User: The target is a bacterial restriction alleviation protein of the Lar family, possibly just one domain of it. The binder is a nanobody, and both chains are numbered sequentially from their first residue.
Target sequence: MDILESCPFCGSQHAKSSEVDIGGWMVECMDCHATGPMGRTEALSVTAWNRRHRQTPVHSQSVATAA
Starting nanobody, the first parent: EVQLQASGGGLVQAGGSLRLSCAASGRTGHNRIDAWFRQAPGKEREFVTAILVALGLTSYTDSVKGRFTISRDNAKNTVYLEMNSLKPEDTAVYYCATGEFSVKRKVKNPETYTYWGQGTQVTVSS

A model of the two together, with the target as the first chain:
Amino acid sequence: MDILESCPFCGSQHAKSSEVDIGGWMVECMDCHATGPMGRTEALSVTAWNRRHRQTPVHSQSVATAA
Amino acid sequence: EVQLQASGGGLVQAGGSLRLSCAASGRTGHNRIDAWFRQAPGKEREFVTAILVALGLTSYTDSVKGRFTISRDNAKNTVYLEMNSLKPEDTAVYYCATGEFSVKRKVKNPETYTYWGQGTQVTVSS
């Protein structure tokens, strides 16, 4: 399982992966409370969280043109 | 803001089937959860079932497992409840609800859900 990367919204190192009661997993930043996409396993939720880090505001110009 | 319109209720004999629909308008987040609750006369609203939209994960209250099925048509932004093998104790107003799911929320807690439909009556005669 990959290591949780910093929060893409506030830079915090205090993100946590947790199982939720519907049976999936999600990452939440404990400082700004941003949430990542849910995954069917803990590893998948971490992967989804880390993918958001690589796609976040450093390159946000490419996605800023929402209609 | 999301608006929900529940429909499909009616009167049916025990052992029968019904399909409820809940059409939604408005935006959803990436962790959207849709649910059905029901309320019989003189009772508190109780959880029936939910679906986590992105993953298709479902939860059912024990009394409906194997008889009820939640599903969703993403193109129509509509959630369904297929009800089979209906019993008189299933008689209630059925409410659809939607919310954004998170670590702090519980699937069976009505406070998890931000938007609620007006309900549709299901009556099961013996």
């Amino acid at each position: 399982m990959d290591i949780l990367e910093s929060c893409p919204f506030c830079g915090s190192q205090h993100a946590k992966s947790s199982e939720v009661d519907i049976g999936g997993w999600m990452v939440e930043c404990m400082d700004c409370h941003a949430t990542g996409p849910m995954g069917r396993t803990e590893a998948l939720s971490v992967t989804a969280w880390n993918r958001r880090h690589r796609q976040t505001p450093v390159h946000s110009q490419s996605v800023a043109t929402a209609a | 803001e999301v608006q929900l319109q529940a429909s499909g209720g009616g009167l049916v004999q025990a052992g029968g089937s019904l399909r409820l629909s809940c059409a939604a308008s408005g935006r959803t987040g990436h962790n959207r959860i849709d649910a059905w609750f029901r309320q019989a006369p003189g009772k508190e609203r109780e959880f029936v079932t939910a679906i986590l939209v992105a993953l298709g994960l479902t939860s059912y209250t024990d009394s409906v497992k194997g008889r009820f099925t939640i599903s969703r048509d993403n193109a129509k932004n509509t959630v369904y409840l297929e009800m089979n093998s209906l019993k008189p104790e299933d008689t209630a107003v059925y409410y659809c609800a939607t919310g954004e799911f998170s670590v702090k929320r519980k699937v069976k807690n009505p406070e998890t859900y931000t938007y609620w439909g007006q309900g549709t009556q299901v009556t099961v005669s013996s």
Where does the nanobody sit?

Reply: It covers target strand residues Ser18, Val20, Gly23, Gly24, Met26 and Glu28, plus loop residues Asp21, Ile22 and Thr35 to Arg40. That surface is largely greasy, with charge at Asp21, Glu28 and Arg40. In the binder, CDR1 uses His30 and Asn31 to hydrogen-bond the 35–38 loop. CDR2 rests Leu52 and Leu55 on the target's Met38, and CDR3 sets Phe101 and Val103 against Val20. Both these structures and the binding changes below come from a computational model's predictions; none has been measured.

User: Take His30Phe and Asn31Gly in CDR1 with Lys104Ile and Val107Ile in CDR3. Which way does predicted affinity for the target shift?

Reply: Downward; affinity likely drops, and the parent stays. His30 and Asn31 had hydrogen-bonded the target's loop backbone, Lys104 sat near Glu28 and His33, and Val107 paired with Asp21 through its backbone. The model settles on no reliable placement for the mutant. Losing a positive charge near Glu28 may contribute, but the four edits can't be separated.

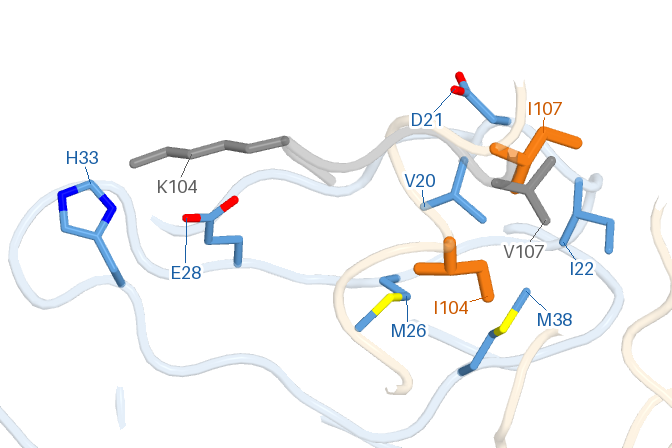
Val107Ile and Lys104Ile near target residues Asp21, Glu28 and His33, with the old side chains gray, the new ones orange and the target blue. The close-ups each come from a single predicted structure, whose polar contacts are dashed; the text counts only contacts that most of the models share.

User: On that same parent, would His30Tyr, Leu55Phe, Thr58Tyr and Arg105Lys be worth keeping for binding?

Reply: No, binding is predicted to decline with them, so the parent is unchanged. Leu55, in CDR2, had covered Met38, Gly39 and Arg40 while its backbone hydrogen-bonded Arg40. Thr58 was only close to Ile22, and Arg105 only close to Asp21. The mutant's pose is again uncertain. Phe55 is bulkier than leucine and may fit less well there, though any of the four could be responsible.

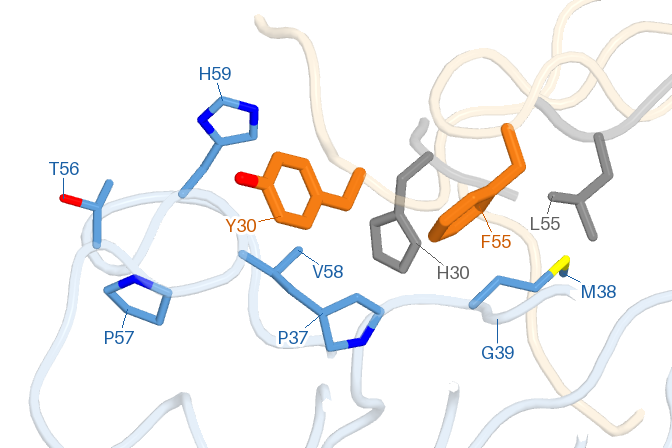
Leu55Phe and His30Tyr, with target residues Pro37, Met38 and Gly39 among those drawn.

User: Is binding preserved with His30Asn, Ile33Val and Val103Pro?

Reply: No, it's predicted to be reduced, and the parent holds. Ile33 in CDR1 lay near the target's Ile22, while Val103 in CDR3 packed against Ser18, Val20 and Met26. With no dependable pose for the mutant, its new contacts can't be read. Val33 is smaller than isoleucine and may fill less space by Ile22, but nothing here isolates that edit.

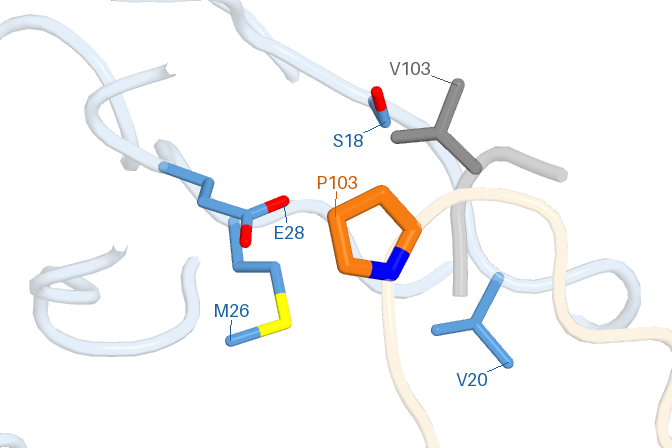
Val103Pro beside target residues Ser18, Val20, Met26 and Glu28.

User: Next come Ile33Thr, Leu57Lys, Phe101Trp and Lys106Gln. Does the binder become less sticky toward the target?

Reply: Yes, less sticky by prediction; the parent remains. Phe101 had packed on Val20 and Ile22. Leu57 skirted Ile22, Gly23, Gly24 and Arg40, and Lys106 lay near Asp21. The model can't place this mutant firmly either. Trp101 is larger than phenylalanine and may be hard to fit, but the other three edits cloud the picture.

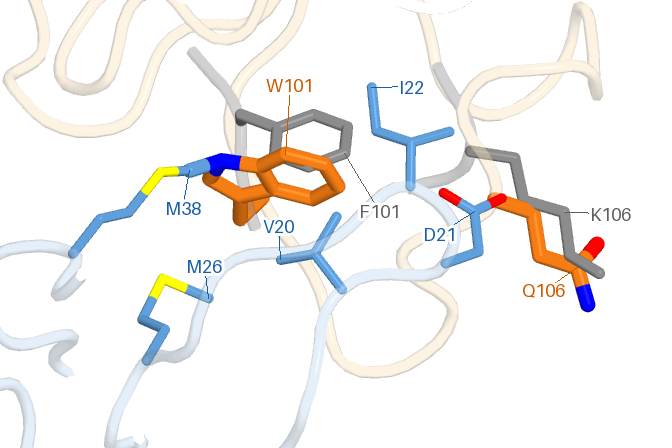
Phe101Trp and Lys106Gln near target residues Val20, Asp21, Ile22 and Met26.

User: Still on the starting parent, do Leu57Tyr, Phe101Ile, Val103Pro and Lys104Arg render the binder less effective?

Reply: No, more effective by prediction, and this mutant becomes the new parent. Tyr57 packs on Gly23 and Gly24 and hydrogen-bonds Arg40. Ile101 keeps Val20 but gives up Ile22, and Pro103 retains all of valine's contacts. Arg104 forms a salt bridge with Glu28 and also engages His33. That pairing of opposite charges probably helps, though the gain belongs to the set. Elsewhere, Asn31 loses its hydrogen bonds and Leu52 leaves Met38, while His30 gains bonds to Thr35 and Gly36.

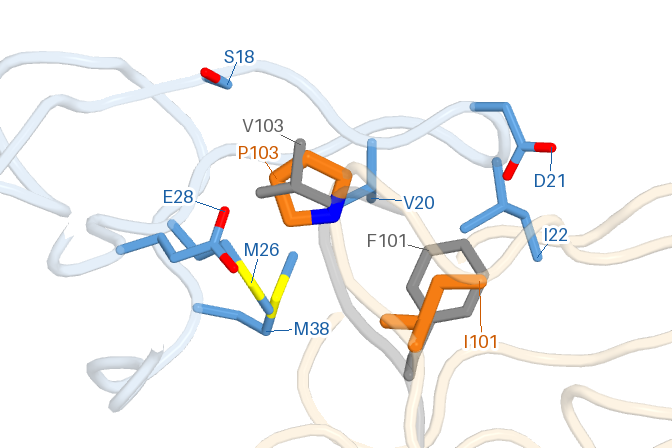
Val103Pro and Phe101Ile against target residues Ser18, Val20, Ile22 and Met26.

User: On the new parent, His30Asp is a single edit in CDR1. Which way does it shift predicted affinity?

Reply: Neither direction; affinity is likely about unchanged, so the parent is kept. His30 had hydrogen-bonded Thr35 and the backbone of Thr35 and Gly36, and touched Pro37. Asp30 holds no lasting contact. Asn31 now hydrogen-bonds Gly36's backbone, which may offset part of the loss.

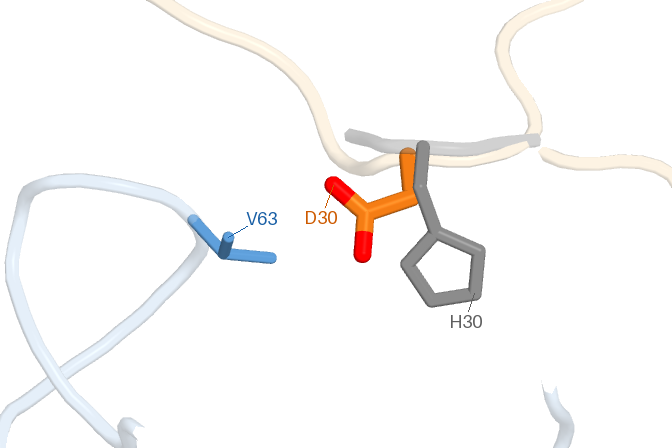
His30Asp, with the old binder laid onto the new pose and target residue Val63 drawn.

User: Would Ile51Ala, Leu55Asp, Tyr57Leu and Pro103Glu be worth adopting?

Reply: No, binding is predicted to decline sharply, and the parent stands. Ile51 lay near Ile22, Leu55 held Met38 and Arg40, Tyr57 covered the two glycines and bonded Arg40, and Pro103 packed on Ser18, Val20 and Met26. The mutant has no trustworthy pose. Glu103 would bring negative charge towards Glu28, a plausible source of repulsion, but blame can't be assigned within the set.

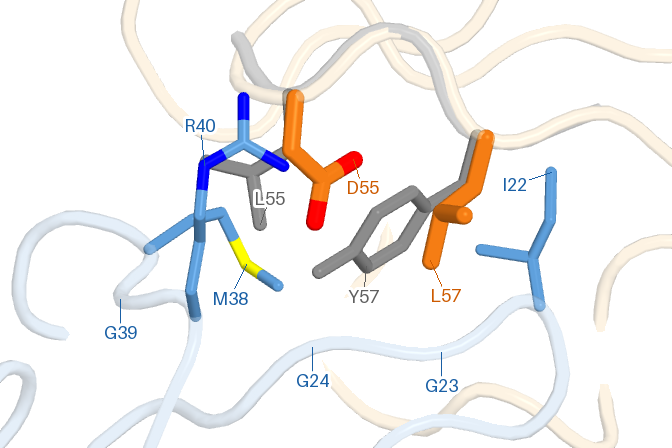
Tyr57Leu and Leu55Asp, with the mutant laid onto the parent's pose near target residues Gly23, Gly24, Met38 and Arg40.

User: Arg105Phe changes one CDR3 residue that has no steady contact in the parent. Is binding preserved?

Reply: Preserved and improved, by prediction; the mutant is the new parent. Phe105 itself merely comes near Asp21. Around it, Asn31 regains a hydrogen bond to Gly36's backbone and Pro103 reaches Glu28, while His30 loses its contacts with Gly36 and Pro37. These mixed changes don't clearly explain the gain.

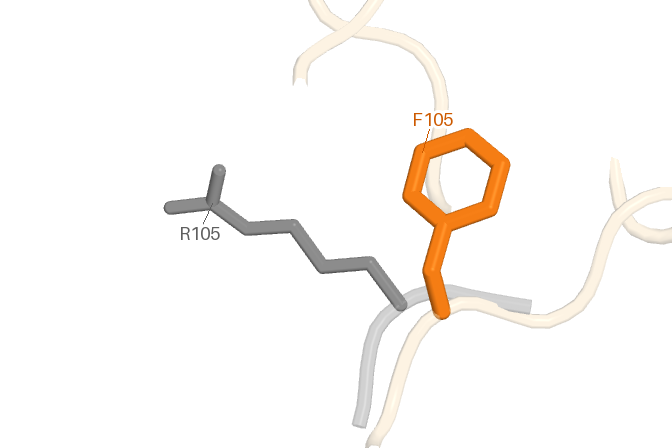
Arg105Phe, with no target residue close enough to be drawn.

User: With Phe105 in the parent, try His30Leu, Leu55Tyr, Ile101Phe and Pro103Lys. Is the binder less sticky?

Reply: Yes, much less sticky by prediction, so the parent stays. Yet the contacts look rich: Lys103 forms a salt bridge with Glu28 and hydrogen-bonds Ser18 and Met26's backbone, while Phe101 reaches Val20, Met26 and Met38. Leu30 has no firm contact, and Tyr55 keeps Met38 but loses Arg40. The whole pose shifts and Asn31 lets go of Met26, Gly36 and Met38. Those losses may outweigh the gains.

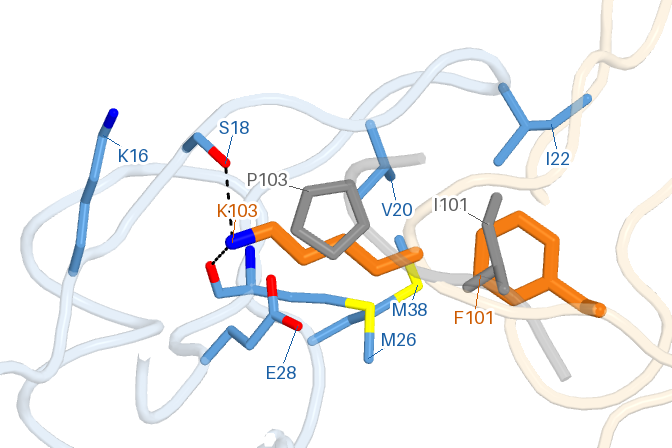
Pro103Lys and Ile101Phe near target residues Ser18, Val20, Met26, Glu28 and Met38.

User: Does Tyr57Leu alone render the binder less effective?

Reply: No; about equally effective by prediction, and the parent is retained. Tyr57 packs on Gly23 and Arg40; Leu57 keeps only Gly23, while Leu55 picks up Gly39. Against a glycine, an aliphatic side chain may serve nearly as well as an aromatic one.

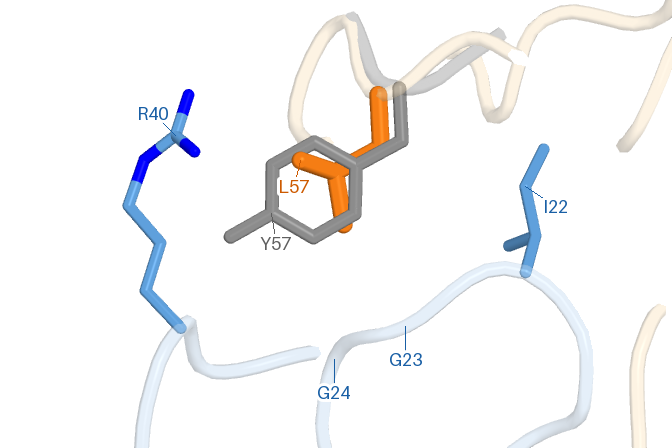
Tyr57Leu beside target residues Ile22, Gly23, Gly24 and Arg40.

User: Which way do Gly29Ser, His30Asn and Ser102Thr shift predicted affinity?

Reply: Neither way to any real extent, so the parent is unchanged. Ser29 comes near Ala64, and Asn30 gives up histidine's hydrogen bonds to Thr35, merely approaching Met38. Thr102 stays where serine was, close to Val20 and Met26. Since His30Asp was also tolerated, the bonds from position 30 may contribute little.

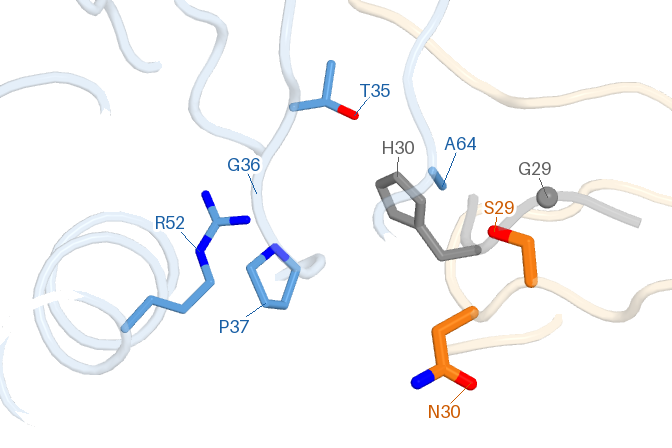
His30Asn and Gly29Ser near target residues Thr35, Gly36, Pro37 and Ala64.

User: Would Leu52Asn, Pro103Glu and Phe105Tyr be worth keeping?

Reply: No, predicted binding falls heavily, and the parent holds. Leu52 had packed on Ile22 and Met38, Pro103 on Ser18, Met26 and Glu28, and Phe105 lay near Asp21. The model finds no convincing pose for the mutant. Polar Asn52 suits that greasy pair poorly, which may matter, but Glu103 is an equally credible culprit.

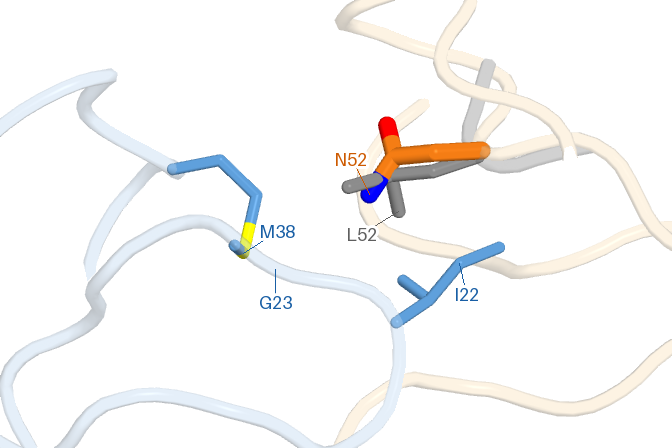
Leu52Asn, with the mutant laid onto the parent's pose near target residues Ile22, Gly23 and Met38.

User: Is binding preserved with Asn31Leu, Leu55Asp and Pro103Lys?

Reply: No, it's predicted to be greatly reduced; the parent remains. Asn31 had packed on Met26 and Met38 and hydrogen-bonded Gly36's backbone, a bond leucine's side chain can't make. Leu55's hold on Met38 and Arg40 and Pro103's packing were altered too. No clear pose emerges, so the damage can't be divided among the edits.

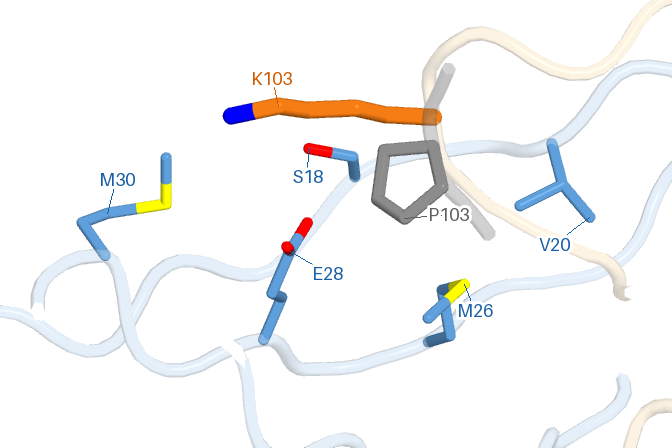
Pro103Lys near target residues Ser18, Val20, Met26 and Glu28.

User: Ser59Asn is a single CDR2 edit. Does it make the binder less sticky?

Reply: No, about equally sticky by prediction, and the parent stays. Serine packs on Ile22, and so does asparagine. Both are polar and fairly small, which may be why the swap matters so little.

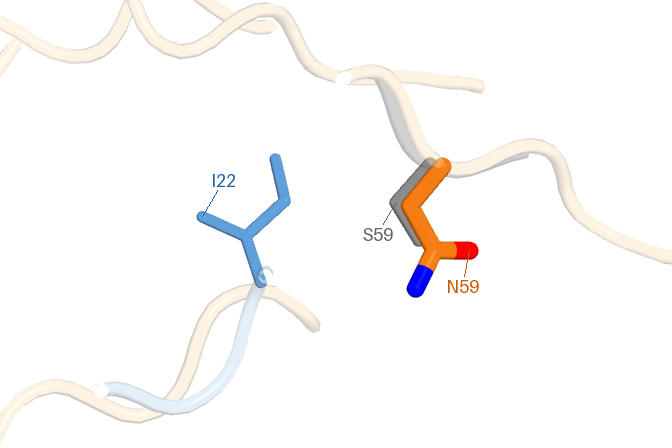
Ser59Asn beside target residue Ile22.

User: Do Tyr57Asn, Ile101Tyr, Pro103Val and Lys106Ser make the binder less effective?

Reply: Yes, far less effective by prediction, so the parent is kept. New hydrogen bonds do appear: Asn57 to the backbone of Ile22 and Gly23, Tyr101 to Asp21, and Ser106 to Asp21. But Val103 loses Ser18, Ala54 leaves Met38, and Arg104 loses its salt bridge with Glu28. Losing that charge pairing may cost more than the new bonds return.

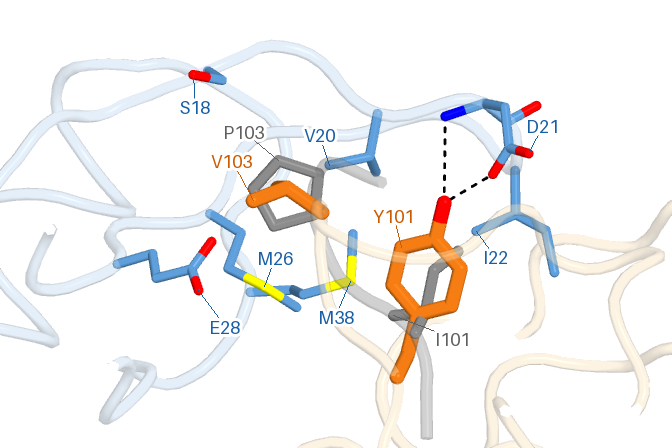
Ile101Tyr and Pro103Val near target residues Ser18, Val20, Asp21, Met26 and Glu28.

User: How do Ala54Gly, Leu55Asp and Ser102Ile shift predicted affinity?

Reply: Downward, and by a lot; the parent stands. Gly54 and Asp55 both lose steady contact, abandoning Met38 and Arg40. Ile102 now packs on Thr35 and Ile101 on Met38, but Tyr57 leaves Gly23 and Ser59 leaves Ile22. Replacing greasy Leu55 with a charged residue probably weakens the hold on Met38, though the edits came together.

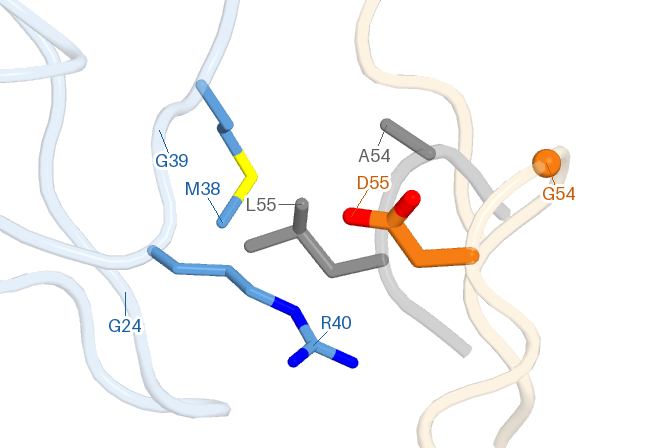
Leu55Asp and Ala54Gly near target residues Gly24, Met38, Gly39 and Arg40.

User: Would Tyr57Trp, on its own, be worth adopting?

Reply: No, binding is predicted to decline with it, and the parent is unchanged. Trp57 itself touches more, packing on Gly23, Gly24 and Arg40. However, Asn31, Ala54 and Leu55 all come off Met38, with only Ile101 arriving there. The larger ring system may push its neighbours out of place.

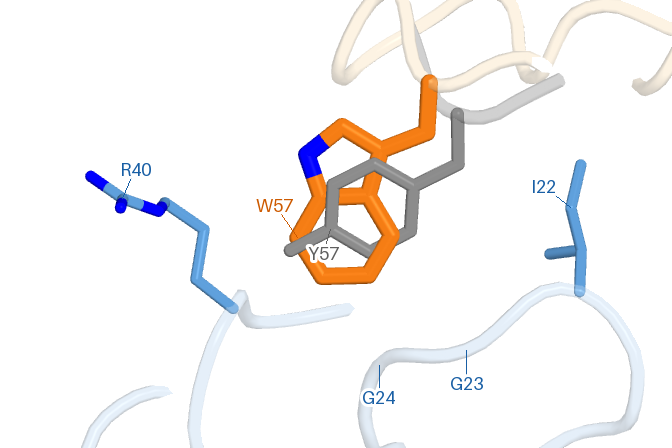
Tyr57Trp beside target residues Ile22, Gly23, Gly24 and Arg40.

User: Is binding preserved with Gly29Ser, Ser102Thr and Thr112Asp?

Reply: Preserved and improved, by prediction; this mutant becomes the parent. Ser29 and Asp112 make no steady contact, and Thr102 only nears Val20 and Met26. His30 regains Gly36's backbone and Ile101 reaches Met38, but Asn31 loses both of those partners and Pro103 leaves Glu28. The contacts don't account for the gain, and no single edit can claim it.

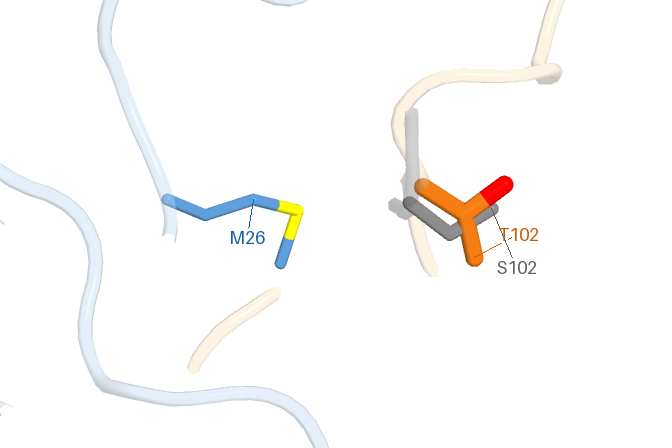
Ser102Thr near target residue Met26.

User: On this parent, do His30Ser, Tyr57Leu, Thr102Ser and Phe105Ile make the binder less sticky?

Reply: Yes, far less sticky by prediction, so the parent is kept. Ser30 drops histidine's bonds to Thr35 and Gly36, and Leu57 keeps Gly23 but loses Gly24 and Arg40. Positions 102 and 105 hardly change their surroundings. Leu52 gains Met38 and Pro103 gains Glu28, so the contacts only partly explain such a large fall. Lost hydrogen bonding at position 30 may add to it, although other edits there were tolerated.

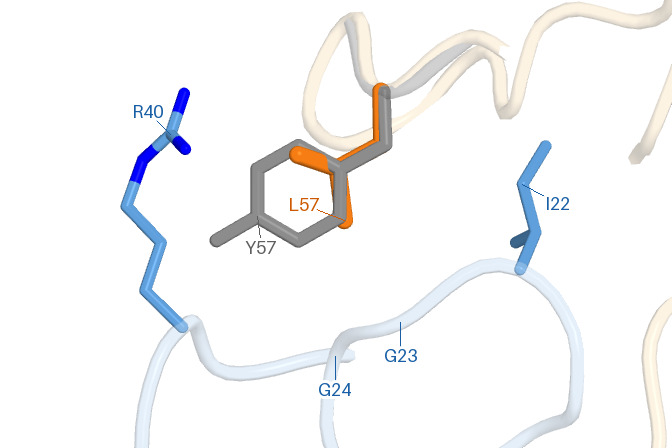
Tyr57Leu near target residues Ile22, Gly23, Gly24 and Arg40.

User: Which design is best overall?

Reply: The last parent, predicted to bind far better than the starting nanobody. It carries Gly29Ser, Leu57Tyr, Phe101Ile, Ser102Thr, Val103Pro, Lys104Arg, Arg105Phe and Thr112Asp.
Final sequence: EVQLQASGGGLVQAGGSLRLSCAASGRTSHNRIDAWFRQAPGKEREFVTAILVALGYTSYTDSVKGRFTISRDNAKNTVYLEMNSLKPEDTAVYYCATGEITPRFKVKNPEDYTYWGQGTQVTVSS

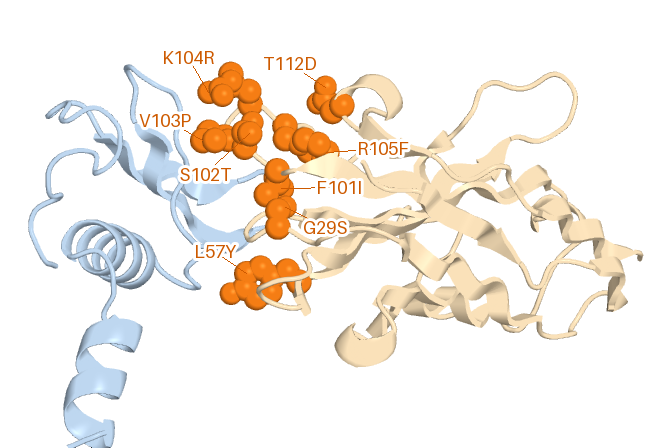
The whole final complex, with the target pale blue, the binder pale orange and the side chains that differ from the start shown as orange spheres.

User: So what does this target want from a binder?

Reply: The predictions favor a greasy CDR2 over Ile22 and Met38. Leu55 is the clearest case: every mutant that replaced it did worse, and those with aspartate did far worse, though always alongside other edits. Leu52 looks similar, on thinner evidence.

At position 57, tyrosine and leucine scored alike when swapped alone, while tryptophan did worse, so moderate size seems best beside Gly23 and Gly24.

In CDR3, they favor isoleucine at 101 against Val20; the larger aromatic replacements came only in losing sets. Compact, uncharged Pro103 suits Ser18 and Met26. Glutamate and lysine there came with large losses, even when lysine paired with Glu28. Position 104 is the better place for positive charge, with arginine bridging Glu28. Val107 adds a backbone hydrogen bond to Asp21.

Position 30 is more forgiving: aspartate alone and asparagine in a set cost little, though serine and leucine appeared in sets that failed badly. The gains involving Phe105, Ser29, Thr102 and Asp112 are predicted but not explained by contacts, so they make poor general rules.

Above all, avoid judging an edit by its new contacts alone. Several mutants gained hydrogen bonds or packing and were still predicted to bind worse, often as neighbours lost their grip.